# A minibinder against a Streptomyces restriction endonuclease

A phenylalanine sits on a helix at this binding site, in the company of an isoleucine, a cysteine and several charged side chains. It belongs to our target, a restriction endonuclease from Streptomyces, of which the sequence below may be a single domain.

Target: MNLKRQPQPPEYPQYLSREEIQAATEEAIKHFCHPRLDHRELNDRLTAYLTALMLMVDHQMACRPHDPEHSSRGAALAQARWILDQPPARGCRAEAKRVHALSVRVDDLLRYLPRDERCPTR

Starting binder, 94 residues: MREVTEEELELFVEVLMESNYEWIRYILVESPKEEILSREFVERLIEEFGKQVLEGGEEAKRLREDLIEVLREYLEKFGDSEIAKRVLKELENA

Here is the predicted structure of the unmutated complex.
């Protein structure tokens, strides 16, 4: 009989890897300095990381409304939302600038990612 | 040797003005160390970026602090650069 428990779908995004995200932002810096590289793949990856980090920070703000960093979290979210709301980049120059802007916003939100999943927050 | 276009210089300066410490350090220190950007181009970047940071006054305080640290590392790595020394001195006195 298998009616007593059904698995619940995850309601919250999965574990985020600081190292994986930092590798992407480091790759963005290196790609920017190499003029012949295609920025579209990095744009997509950085957008995905930024979106995931924004969900994490949004959740933190809902769970910790009295945290001393509540206001700084809100400001960082607003800056990230503004970048994502900009029109799609058209042309090589605009694409490179967007990858840079995404990278900077990702780095900004990384400060709110817990340092180690097995240890207390940083 | 290919001459740096003013369009490329302008793009990098615009990016640097919007950058965090890691971007500034990589472009000015690591990229010439790895020979990804030429020392000649980076020297021009230091000059133009430094000029804009100085003109930014108090609103550019974070950039000024970051650039001071990066230029100290640059001079430690590459030895004497008249442009980097001049810009560093101007930033420290701002």
């Amino acid at each position: 009989m298998n009616l007593k428990r059904q698995p619940q779908p995850p309601e919250y995004p999965q574990y985020l890897s600081r190292e994986e995200i930092q590798a992407a932002t480091e790759e963005a810096i290196k790609h920017f300095c190499h003029p012949r590289l295609d920025h579209r793949e990095l744009n997509d990856r950085l957008t995905a990381y930024l979106t995931a980090l924004m969900l994490m920070v949004d959740h933190q703000m809902a769970c910790r409304p009295h945290d001393p960093e509540h206001s700084s979290r809100g400001a960082a979210l607003a800056q990230a939302r503004w970048i994502l709301d900009q029109p799609p980049a058209r042309g090589c120059r605009a694409e490179a600038k967007r990858v840079h802007a995404l990278s900077v916003r990702v780095d900004d939100l990384l400060r709110y990612l817990p340092r180690d999943e097995r240890c207390p927050t940083r | 040797m290919r001459e740096v276009t003013e369009e490329e210089l302008e793009l990098f300066v615009e990016v640097l003005m919007e950058s965090n410490y890691e971007w500034i350090r990589y472009i000015l220190v690591e990229s010439p160390k790895e020979e990804i950007l030429s020392r000649e181009f980076v020297e021009r970047l230091i000059e133009e970026f430094g000029k804009q940071v100085l003109e930014g006054g108090e609103e550019a305080k974070r950039l000024r602090e970051d650039l001071i640290e990066v230029l100290r590392e640059y001079l430690e790595k590459f030895g004497d650069s008249e442009i980097a020394k001049r810009v560093l001195k101007e930033l420290e006195n701002a």

Every structure and every effect on binding described here comes from a prediction model, with no laboratory test behind it. Each mutant is made from the template, meaning the best design so far, and compared with it. Replacements are always in the binder, and the residues they contact are the target's.

## The two helices and the loop between them

Problem: The first mutant combines E3K, N20Q and E22P. In the binder's loops, E3 has no lasting contact and N20 hydrogen-bonds to target D107. On helix 2, E22 grazes target I29. Is predicted affinity enhanced?

Solution: No, it is greatly diminished, and no reliable binding pose emerges. Proline may disturb helix 2, but this mutant alone cannot separate the replacements.

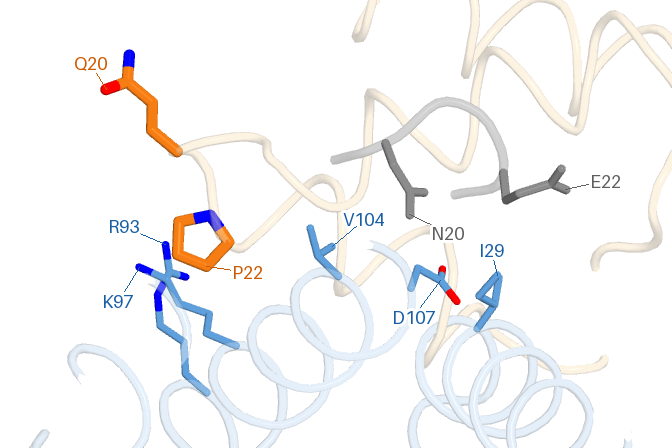
N20Q and E22P are laid onto the template's pose, with old side chains gray, new ones orange, and target residues, including I29, V104 and D107, blue. Throughout, dashed lines are the polar contacts of just the one model drawn; only those that persist from model to model count as bonds in the text.

Problem: E7D shortens a helix 1 glutamate that brushes target R93. What is the expected affinity change?

Solution: None to speak of. D7 makes a backbone hydrogen bond with R93, and either acid seems to suit this basic neighbor. The template keeps E7.

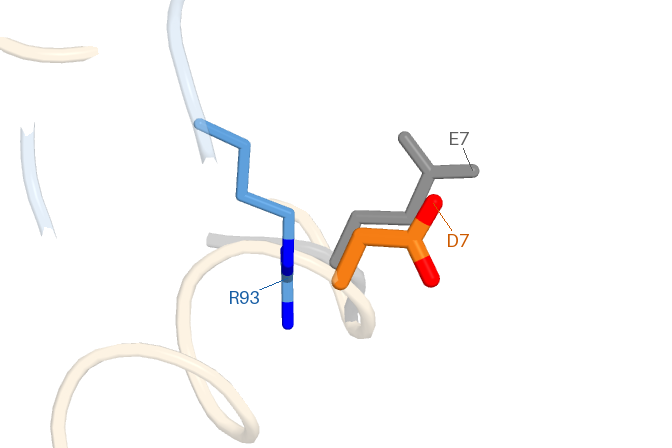
E7D is shown beside target R93.

Problem: Y26F removes the hydroxyl from a helix 2 ring resting against target I29, K30 and C33. Does it raise predicted binding?

Solution: It doesn't; it lowers it. F26 touches the same residues, so the contacts leave the hydroxyl's apparent value unexplained.

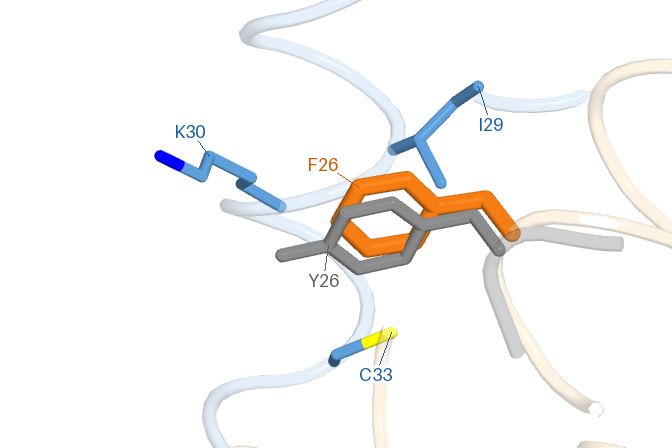
Y26F is shown with target I29, K30 and C33.

Problem: Now take E22P alone, at the glutamate that grazes target I29. Is it a modelled gain, loss or wash?

Solution: A large loss, with no dependable pose. Proline lacks an amide hydrogen and restricts the backbone, so it may distort helix 2 beside the binder's W23. It could by itself account for the first mutant's result.

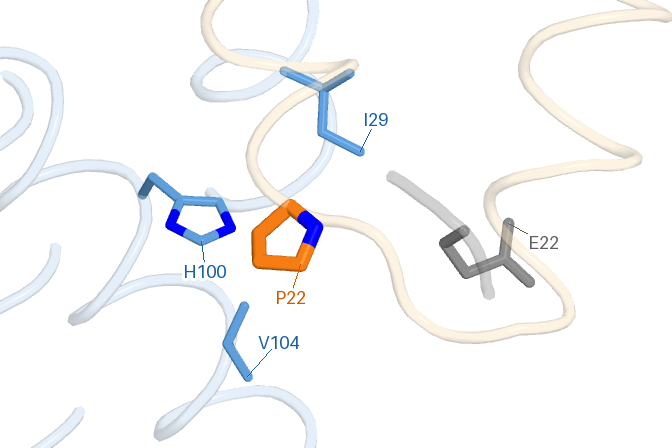
E22P is laid onto the template's pose near target I29, H100 and V104.

Problem: W23V replaces a helix 2 tryptophan that nestles against target A28, I29, F32, H100 and S103 and hydrogen-bonds to that serine. Is computed affinity enhanced?

Solution: No, it is sharply diminished, and the model cannot place the binder with confidence. Valine is probably too small to fill this space, and its side chain offers no hydrogen bond.

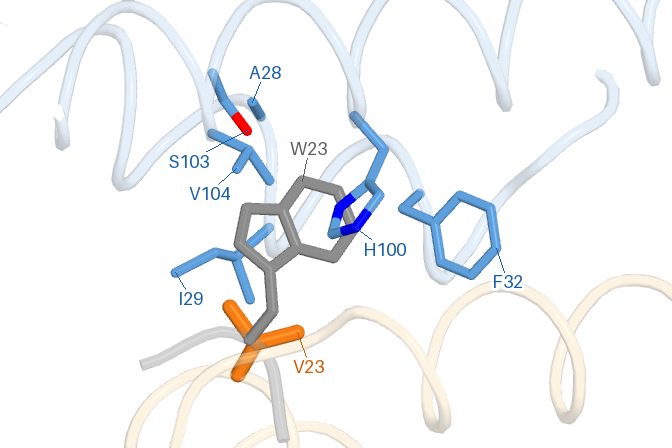
W23V is shown among target A28, I29, F32, H100 and S103.

Problem: E7L, N20Q and E22L come together. E7 and E22 lightly touch target R93 and I29 respectively, while N20 hydrogen-bonds to D107. What change in affinity is expected?

Solution: A decrease. L7 only skims R93, L22 skims E26 and I29, and Q20 brushes V104 and D107 without the hydrogen bond. The leucines apparently bury little surface, though no single replacement can be blamed.

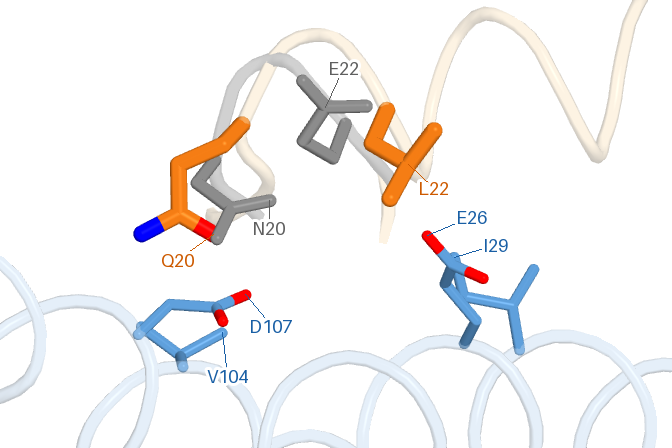
N20Q and E22L appear with target E26, I29, V104 and D107.

Problem: E14Y replaces a helix 1 glutamate salt-bridged to target R93 and K97. Say whether it raises predicted binding.

Solution: It doesn't; it lowers it. Y14 leans on K97, the salt bridges are gone, and binder I36 loses contact with target H34. A neutral ring seems a poor substitute for an acid at this basic patch.

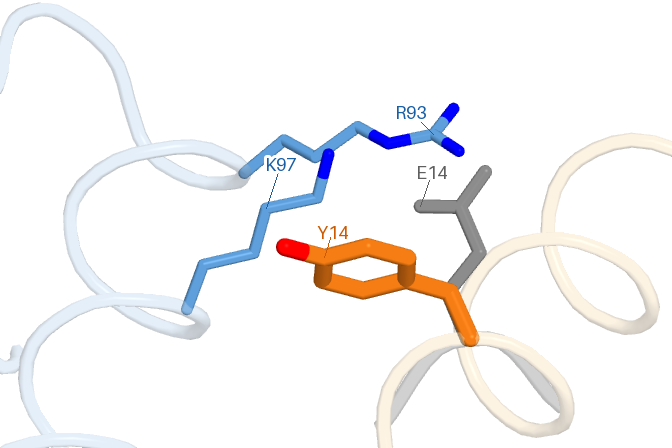
E14Y is shown with target R93 and K97.

Problem: Y26D puts an acid in place of the ring lying on target I29, K30 and C33. Predicted gain, loss or wash?

Solution: A heavy loss, leaving no trustworthy pose. Aspartate probably covers too little of this largely nonpolar surface and is costly to strip of water.

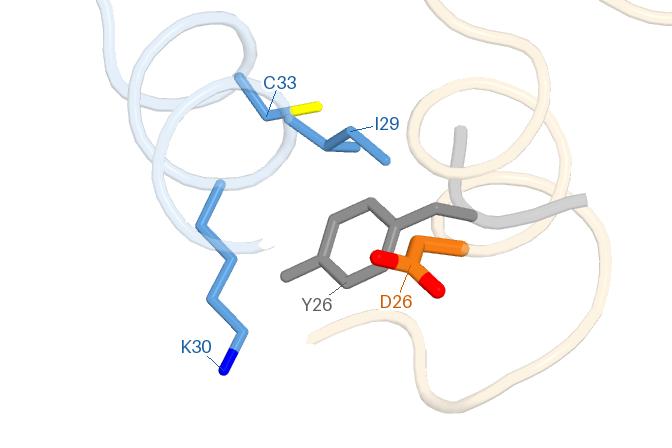
Y26D is laid onto the template's pose by target I29, K30 and C33.

## The target's loop and the neighboring helices

Problem: Consider R2E and V4M in the binder's opening loop, together with L28F on helix 2. None of the old residues holds a steady contact with the target. Is modelled affinity enhanced?

Solution: Yes, enhanced, and this mutant becomes the template. E2 forms a salt bridge with target R36, M4 rests on P35, and binder L37 now meets target C33, while F28 makes no lasting contact. Engaging the target's loop plausibly helps, but the credit cannot be divided.

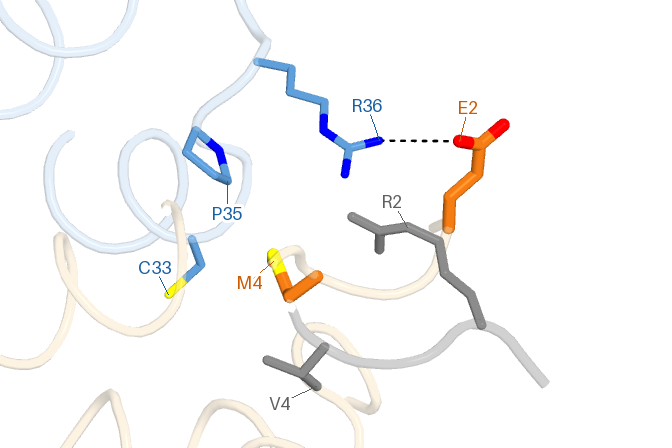
R2E and V4M appear with target C33, P35 and R36.

Problem: F12K replaces a helix 1 ring seated against target F32, C33 and P35. What is the expected affinity change?

Solution: A large decrease. K12 retains only the contact with F32. A flexible, charged chain likely cannot cover this nonpolar patch as a ring does.

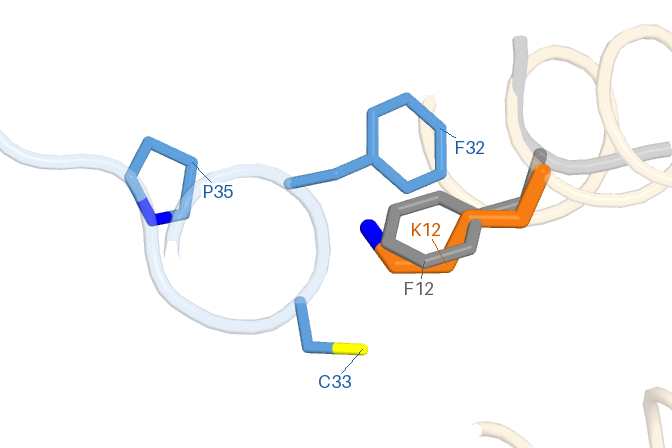
F12K is shown with target F32, C33 and P35.

Problem: E18D shortens a helix 1 acid that skims target H100 and V104. Does it raise computed binding?

Solution: It doesn't; predicted binding is flat, and the template stands. D18 brushes only H100. Binder N20 loses its hydrogen bond to target D107, which suggests that this bond is dispensable here.

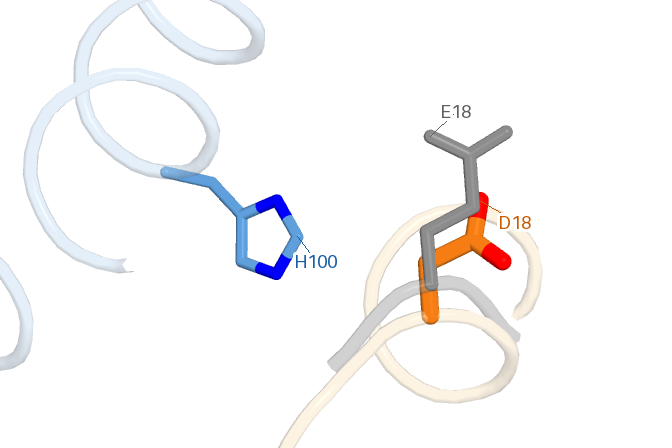
E18D is shown beside target H100.

Problem: S31N enlarges a helix 2 serine in glancing contact with target C33. Modelled gain, loss or wash?

Solution: A large loss. N31 has no stable contact with the target, but losing so faint a touch hardly explains the drop.

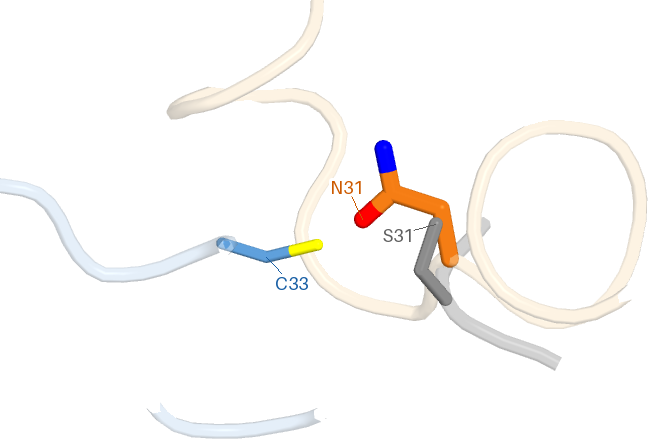
S31N is shown beside target C33.

Problem: E2Q neutralizes the loop glutamate salt-bridged to target R36. Is predicted affinity enhanced over the template?

Solution: No, it is comparable, and E2 stays. Q2 lies against R36 and hydrogen-bonds to it, so a neutral polar partner appears sufficient.

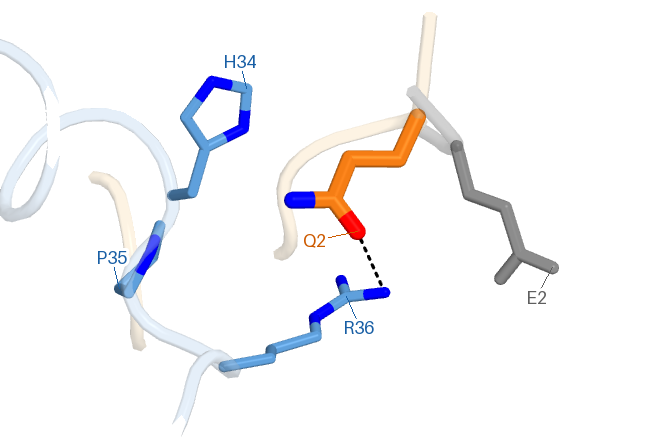
E2Q appears with target H34, P35 and R36.

Problem: E18F swaps the acid skimming target H100 and V104 for an aromatic ring. What affinity change should we expect?

Solution: An increase, and F18 joins the template. It touches the same residues just as lightly, so the contacts do not explain the predicted gain. Since aspartate makes little difference here, shedding the charge or adding nonpolar surface may be what counts.

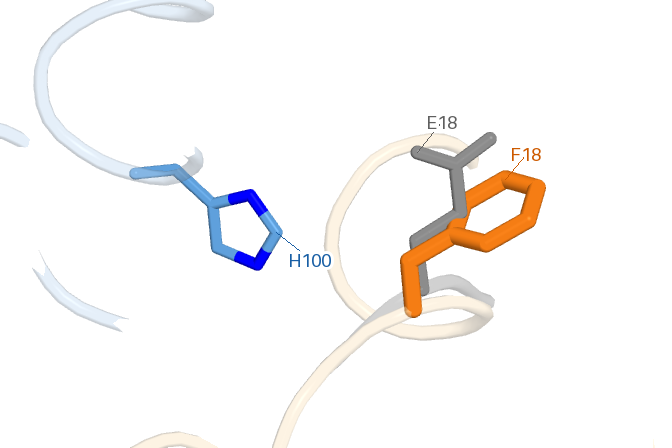
E18F is shown beside target H100.

## The face of helix 1

Problem: F12N puts a small amide in place of the ring covering target F32, C33 and P35. Say whether it raises modelled binding.

Solution: It doesn't; it lowers it severely, and no convincing pose is found. With lysine also faring badly, this position appears to need nonpolar bulk.

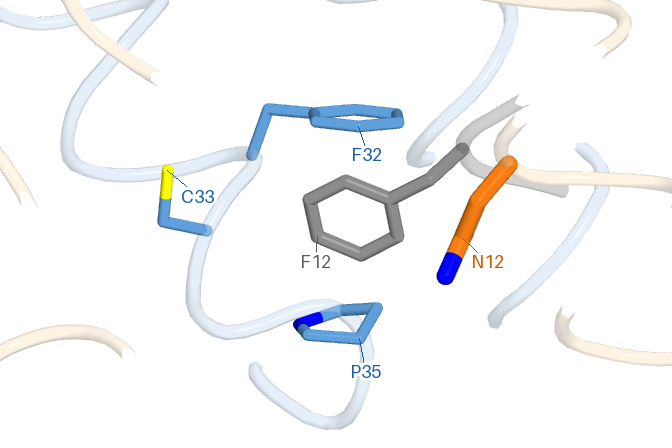
F12N is laid onto the template's pose by target F32, C33 and P35.

Problem: E8D shortens a helix 1 glutamate that lies against target P35 and forms a salt bridge with R36. Predicted gain, loss or wash?

Solution: A wash, so E8 stays. D8 gives up P35 but keeps the salt bridge, suggesting that side-chain length matters little here.

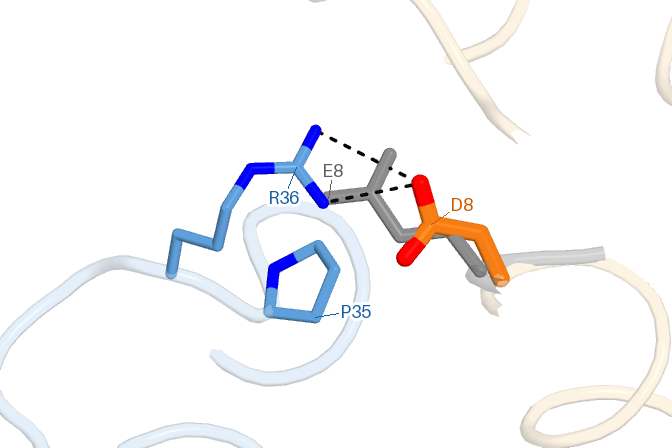
E8D is shown with target P35 and R36.

Problem: L11A trims a helix 1 leucine tucked against target F32, R93 and K97. Is computed affinity enhanced?

Solution: No, it is greatly diminished. A11 reaches only R93. Binder E8 gains a salt bridge to R93, but M4 leaves target P35, and E3 and E7 lose their backbone hydrogen bonds with target R36 and R93. Leucine's bulk probably helps seat this whole end of the binder.

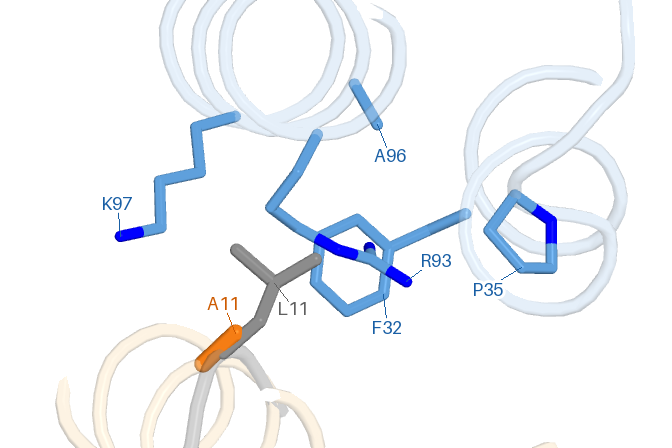
L11A is shown among target F32, P35, R93, A96 and K97.

## Helix 2 and the amino-terminal region

Problem: E22K reverses the charge of the helix 2 residue grazing target I29. What is the expected affinity change?

Solution: An increase, and K22 enters the template. It lies along I29, hydrogen-bonds to T25 and forms a salt bridge with D107. Lysine likely fits because its hydrocarbon stem suits the isoleucine while its positive tip reaches the acid.

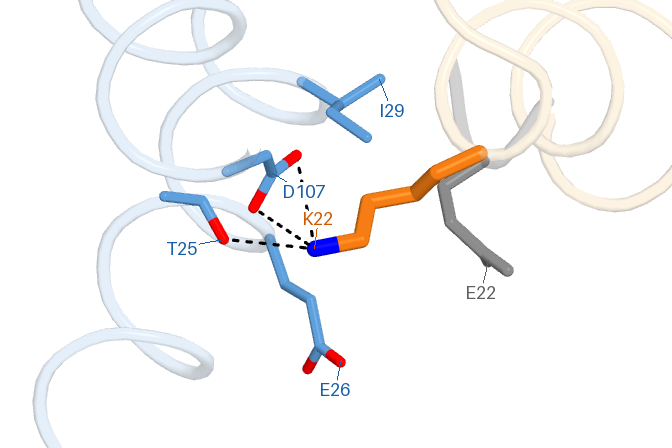
E22K appears with target T25, E26, I29 and D107.

Problem: Take E2L, L11V and K22M together. In this template, E2 only brushes target R36, L11 sits against F32, R93 and K97, and K22 engages T25, I29 and D107. Does the combination raise predicted binding?

Solution: It doesn't; it lowers it greatly. L2 rests on P35, V11 loses K97, and M22 keeps lysine's neighbors without its polar bonds. As with L11A, binder E8 gains a salt bridge to target R93, while M4's packing and the backbone bonds of E3 and E7 disappear. That echo casts suspicion on the smaller residue at position 11, although its effect is not isolated.

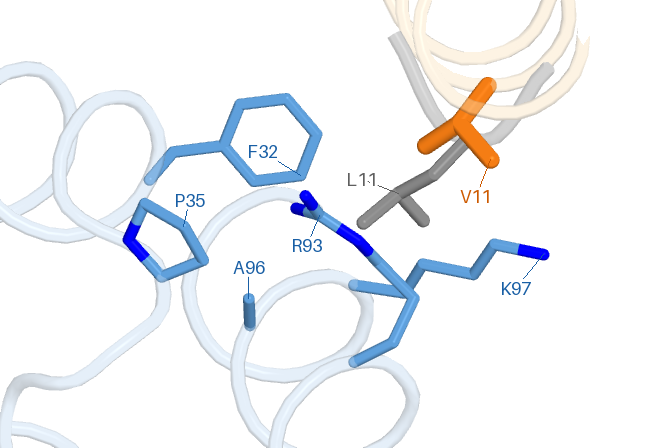
L11V is shown among target F32, P35, R93, A96 and K97.

## What this target wants

The best design overall carries R2E, V4M, E18F, E22K and L28F. It is predicted to bind far better than the starting design, with a confidently modelled interface.

Final binder: MEEMTEEELELFVEVLMFSNYKWIRYIFVESPKEEILSREFVERLIEEFGKQVLEGGEEAKRLREDLIEVLREYLEKFGDSEIAKRVLKELENA

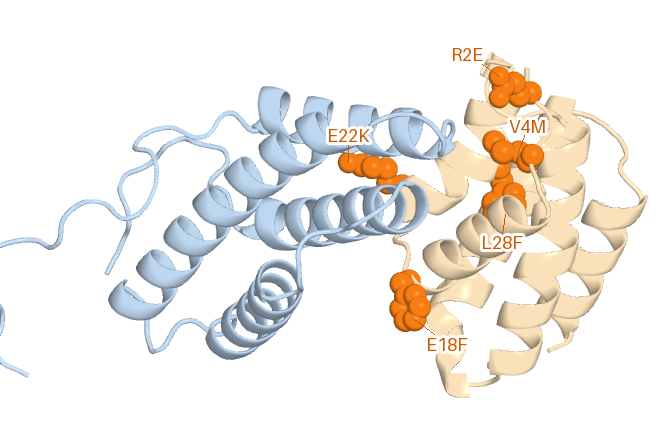
The final complex shows the target in pale blue and the binder in pale orange, with side chains that differ from the start as orange spheres.

The predictions favor large hydrophobic side chains around the target's I29, F32 and C33: leucine at binder position 11, phenylalanine at 12, tryptophan at 23 and tyrosine, hydroxyl included, at 26.

Around that core they favor complementary charges, with glutamate at 14 facing target R93 and K97, and lysine at 22 reaching target D107. Target R36 accepts either acid at binder position 8, and glutamate or glutamine at 2. Phenylalanine is preferred to an acid at 18, and serine to asparagine at 31, for reasons that remain unclear. The binder's M4 and F28 are supported only as part of a group.

The predictions argue against shrinking the core side chains, making them charged or strongly polar, trading the acid at 14 for a ring, or putting proline at 22.